The binder covered a surface of a DUF5615 domain-containing protein from Alphaproteobacteria where helices, strands and loops meet, and where hydrophobic side chains lie among polar and charged ones.

Target sequence: MKFLIDANLPDQLTREFVDAGHECTHVETILPRYSPDTTIARIANETGAVVVSRDSDYAQFSRDGLLTAPLIWVRLGNLRRAALAAAIRSRLPAIINSIEAGERIIVIR

Starting design, a helical minibinder of 86 residues: NREERRREYMRETDKAIVEAAILKMRIILRGSATPAQRARYRELLRELRQALRDARDYLDPNDPEDRAFRQELRDFIRDFALLVAQ

The binder's first helix lay across target residues E23, T25, T29, I30, L31, I43, E46 and T47, while its third helix reached P32 in a target loop. All structures and all gains or losses in binding described here came from computation, and none was checked by experiment. Each mutant was made from the working design, the best so far, and compared with it. Substitutions always refer to the binder.

## V18T

Binder V18, in the first helix, only grazed target T39, R42, I43 and E46. The threonine mutant ranked worse, and it could not be placed on the target with confidence. Threonine has nearly the shape of valine but trades a methyl group for a hydroxyl, so the site may prefer a nonpolar side chain.

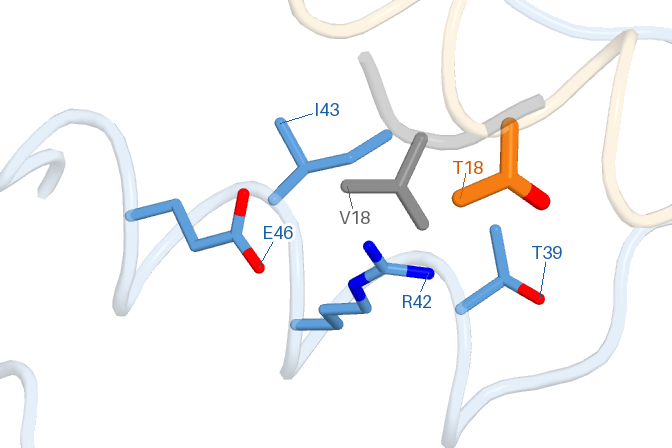
V18T beside target T39, R42, I43 and E46, with the old side chain in gray, the new one in orange and target residues in blue, as in all close-ups. Only one of the repeated predictions is pictured each time, with dashes for its possible hydrogen bonds; some don't hold up in repeat predictions, and the text doesn't count them.

## M25S

Further along the same helix, M25 rested against target T25, I30 and T47. Serine was expected to reduce affinity sharply. No reliable binding geometry emerged, probably because so short and polar a side chain could not fill the space between these residues as the long, flexible methionine had.

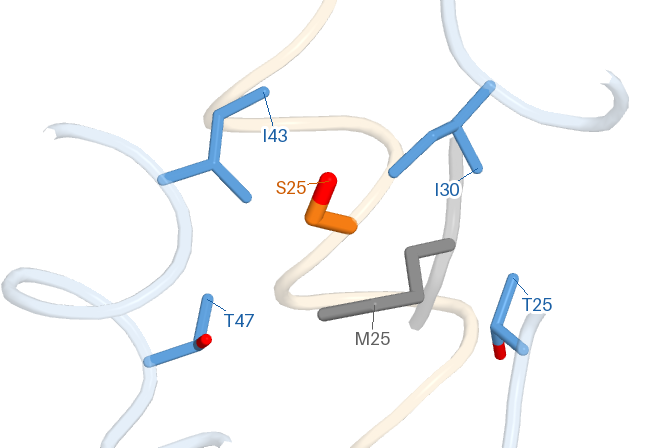
M25S with target T25, I30, I43 and T47.

## I22S

The first helix also presented I22 to target I43, E46 and T47. Its replacement by serine was predicted to be beneficial and was carried forward. S22 touched E46 and formed a hydrogen bond with it. Elsewhere, binder D14 gained a hydrogen bond to target T39, and binder A21 reached target I43. The smaller side chain may have let the helix settle more favorably.

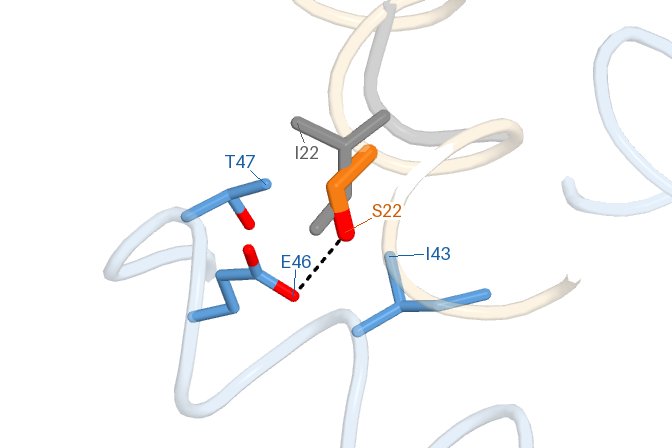
I22S with target I43, E46 and T47.

## D14E

Binder D14, earlier in that helix, now had both its hydrogen bond to target T39 and a salt bridge with R42. With glutamate the modelled interface improved, and D14E joined the working design. E14 kept the salt bridge but not the hydrogen bond, so the contacts alone did not explain the gain. The extra methylene may have given the carboxylate an easier reach to R42.

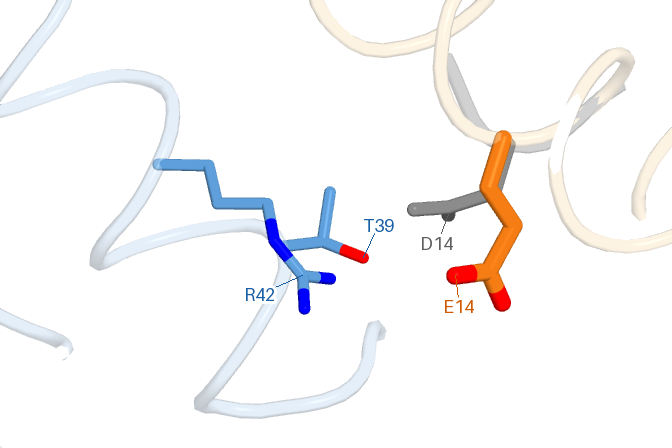
D14E with target T39 and R42.

## S22N

In the updated working design, binder S22 still touched target E46, though without the hydrogen bond. Asparagine was predicted to be strongly deleterious, and the position of the binder became uncertain. Size alone was an unlikely cause, since isoleucine had been accommodated here. The planar, polar amide may have fitted poorly between the helices.

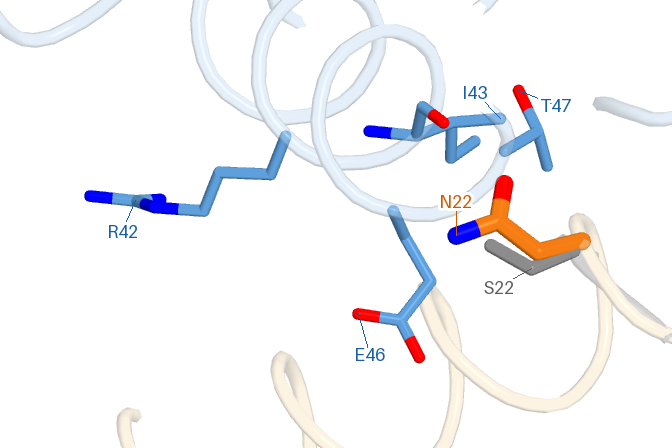
S22N laid onto the earlier design's pose, with target R42, I43, E46 and T47.

## S22R

Arginine was then substituted for the same serine, next to target E46. This mutant ranked far worse. Although arginine can pair with glutamate, no dependable complex was obtained. A long, charged side chain perhaps had neither the room nor the orientation to make use of that partner.

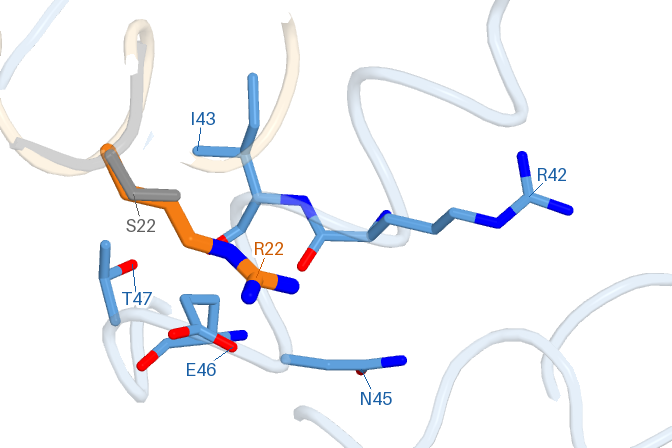
S22R laid onto the earlier design's pose, with target R42, I43, N45, E46 and T47.

## A21W

Binder A21, in the first helix, sat against target L31 and I43. Tryptophan was expected to hurt binding badly, and the model gave no trustworthy placement. Hydrophobic neighbors might seem to invite a ring, but if a methyl group already reached them, an indole would probably force the chains apart.

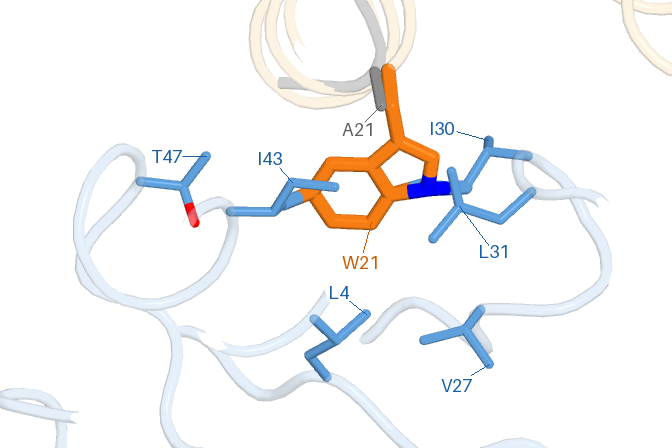
A21W with target L4, V27, I30, L31, I43 and T47.

## L29R

Toward the end of the first helix, L29 leaned on E23 in a target strand. The modelled interface deteriorated markedly with arginine. R29 retained the contact and added a salt bridge with E23, but binder R26 lost its hydrogen bond to the backbone of target E46. An exposed ion pair competes with water, and this one apparently could not offset the disturbance nearby.

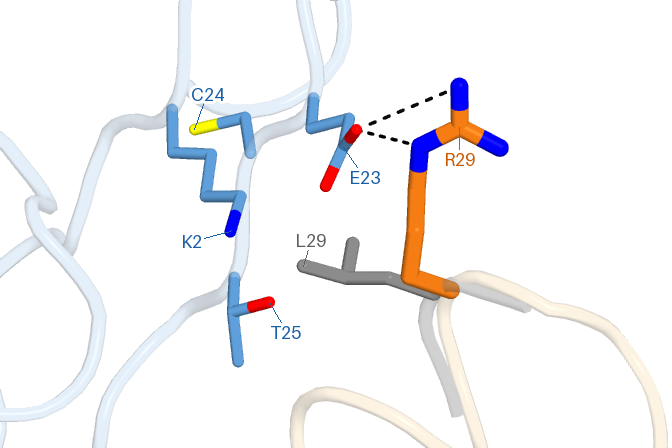
L29R with target K2, E23, C24 and T25.

## V18I

By this stage binder V18 was in steady contact with target R42 and I43. Isoleucine, a single carbon larger, was expected to reduce affinity greatly. I18 touched only R42, and the salt bridge between binder E14 and R42 disappeared. Together with the threonine result, this suggested a site sensitive to both size and polarity.

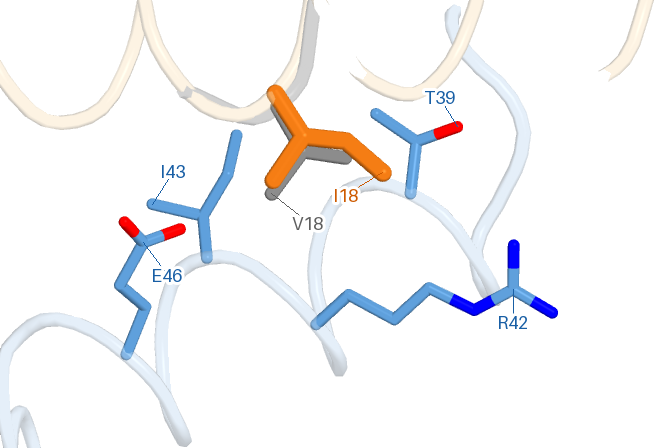
V18I with target T39, R42, I43 and E46.

## K24F

Binder K24, in the first helix, lay along target I30 and donated a hydrogen bond to the backbone of T29. Phenylalanine ranked much worse. The ring preserved contact with I30 but had no donor for T29. Lysine probably suited the site because it combines a nonpolar stem with a polar tip.

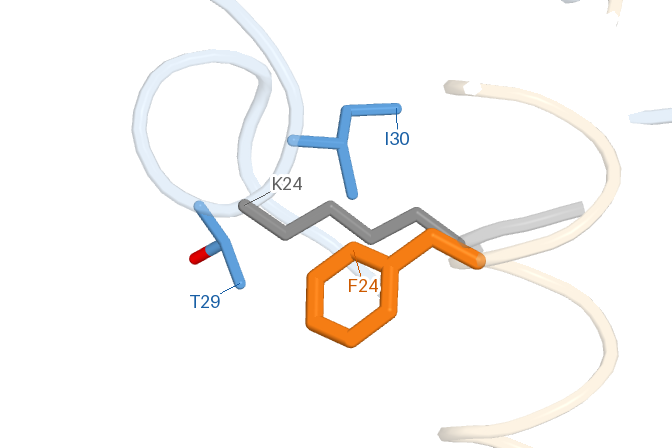
K24F with target T29 and I30.

## A21Y

Tyrosine was the next replacement for binder A21, the neighbor of target L31 and I43. The prediction was strongly deleterious. As with tryptophan, the complex could not be modelled with confidence, which supported the inference that this space was too shallow for an aromatic ring.

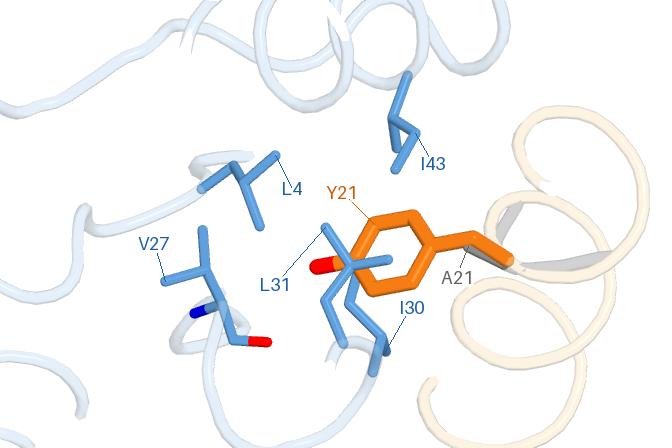
A21Y laid onto the earlier design's pose, with target L4, V27, I30, L31 and I43.

## E72F

In the binder's third helix, E72 made only glancing contact with target P32. Phenylalanine was expected to enhance affinity, and the mutant became the working design. F72 spread over P32, S35 and P36 of the target loop, while binder E14 formed a hydrogen bond to target T39. Aromatic rings associate well with proline, which probably made this loop a better match for phenylalanine than for a carboxylate.

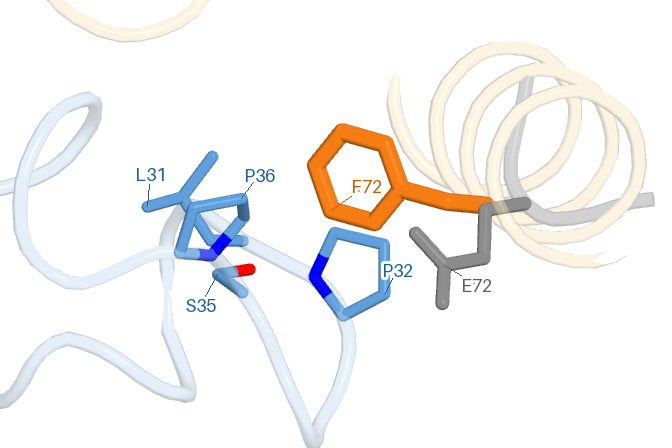
E72F with target L31, P32, S35 and P36.

## A39E

Binder A39, in the second helix, had no persistent contact with the target. Glutamate was predicted to be neutral and was not retained. It found no partner either, consistent with a position away from the interface.

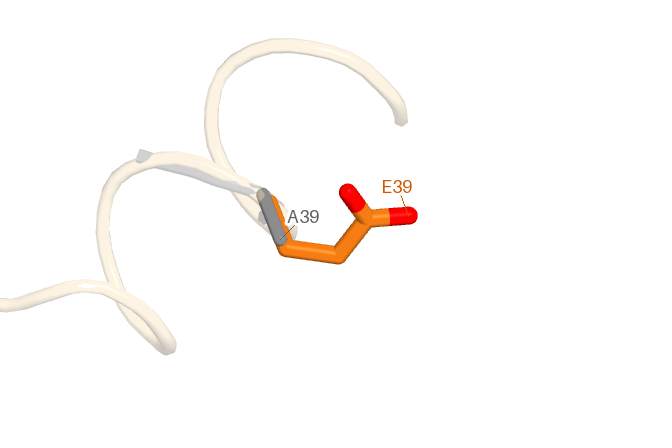
A39E, with no target residue close enough to be drawn.

## A68E

Binder A68 lay in the third helix, about a turn from F72, and made no lasting target contact. The glutamate mutant ranked about the same, leaving the working design unchanged. E68 also stayed clear of the target, so its charge presumably had little to act on.

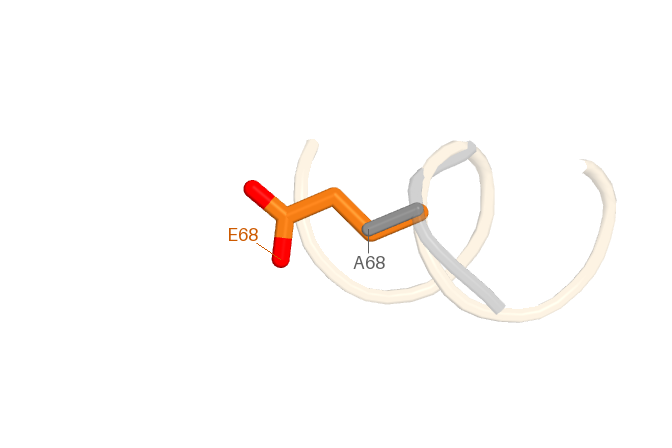
A68E, with no target residue close enough to be drawn.

## V18R

Arginine was also introduced at binder V18, which lay against target R42 and I43. It was expected to hurt binding severely. R18 formed a salt bridge with E46 and touched R42, but brought like charges together and no longer reached I43. Binder E14 lost its bonds to T39 and R42, and binder S22 exchanged its packing against E46 for a hydrogen bond. Binder M25 and L29 gained contacts with target L4 and K2, respectively. These additions apparently did not compensate for charge repulsion and, as with isoleucine, the loss of the E14 salt bridge.

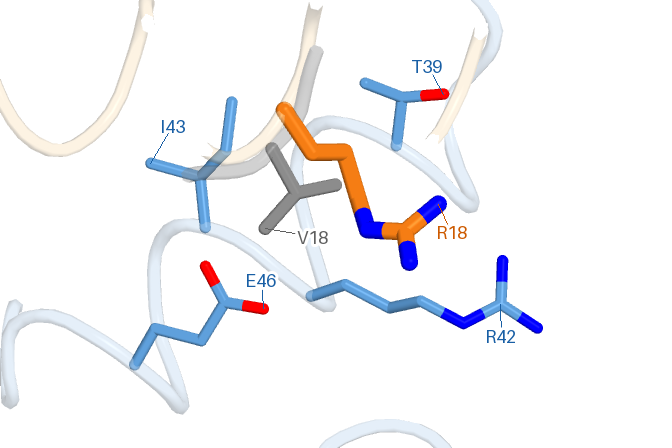
V18R with target T39, R42, I43 and E46.

## F76Q

Binder F76, in the third helix, covered target L31 and P32. Glutamine was predicted to be deleterious and was not kept. Q76 reached only P32, and although binder D79 now touched that proline, binder F72 ceased to. The two phenylalanines may therefore have acted together, with F76 covering L31 and helping to position F72.

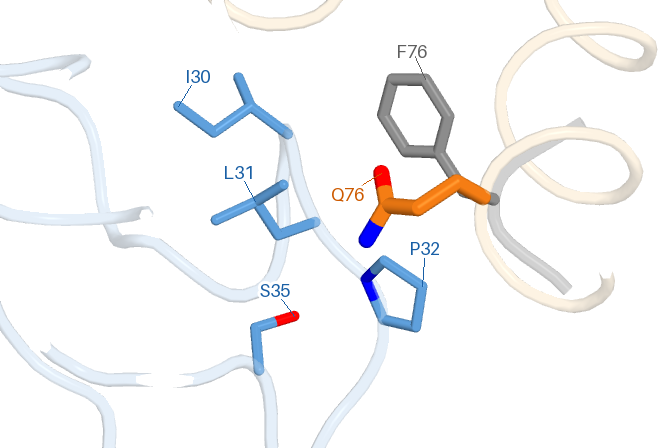
F76Q with target I30, L31, P32 and S35.

## The resulting design and the target's preferences

The best design overall carried D14E+I22S+E72F. It ranked far better than the start, and its interface was predicted with confidence.

Final sequence: NREERRREYMRETEKAIVEAASLKMRIILRGSATPAQRARYRELLRELRQALRDARDYLDPNDPEDRAFRQFLRDFIRDFALLVAQ

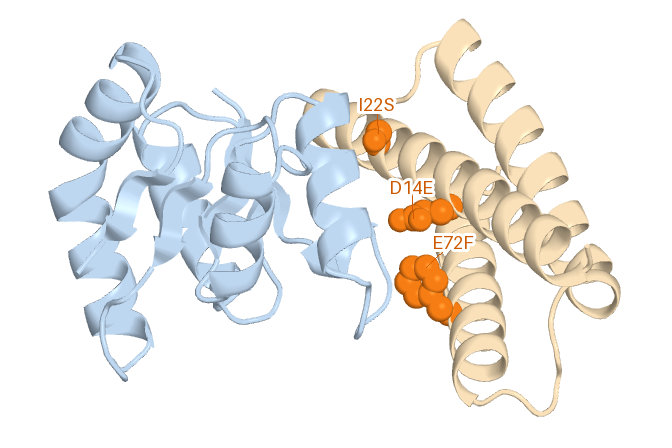
The whole final complex, with the target in pale blue, the binder in pale orange and the side chains that differ from the start as orange spheres.

Along the binder's first helix, the predictions favored compact side chains facing the target helix that bears I43: valine at 18, alanine at 21 and serine at 22. Around these they favored glutamate at 14 for target T39 and R42, lysine at 24 for the T29 backbone and I30, and the long hydrophobic methionine at 25 for T25, I30 and T47. Binder R26 bonded to the backbone of target E46, and leucine was preferred to arginine at 29, beside target E23. In the third helix, the models favored phenylalanines at 72 and 76 over the target loop from L31 to P36, with binder D75 also touching P32. Binder positions 39 and 68 were indifferent to glutamate.

The predictions argued against making position 18 larger or more polar, placing aromatic rings at 21 or 24, using asparagine or arginine at 22, and replacing M25 or F76 with smaller polar residues. They also disfavored arginines at 18 and 29, whose new salt bridges to target glutamates came at the expense of existing bonds.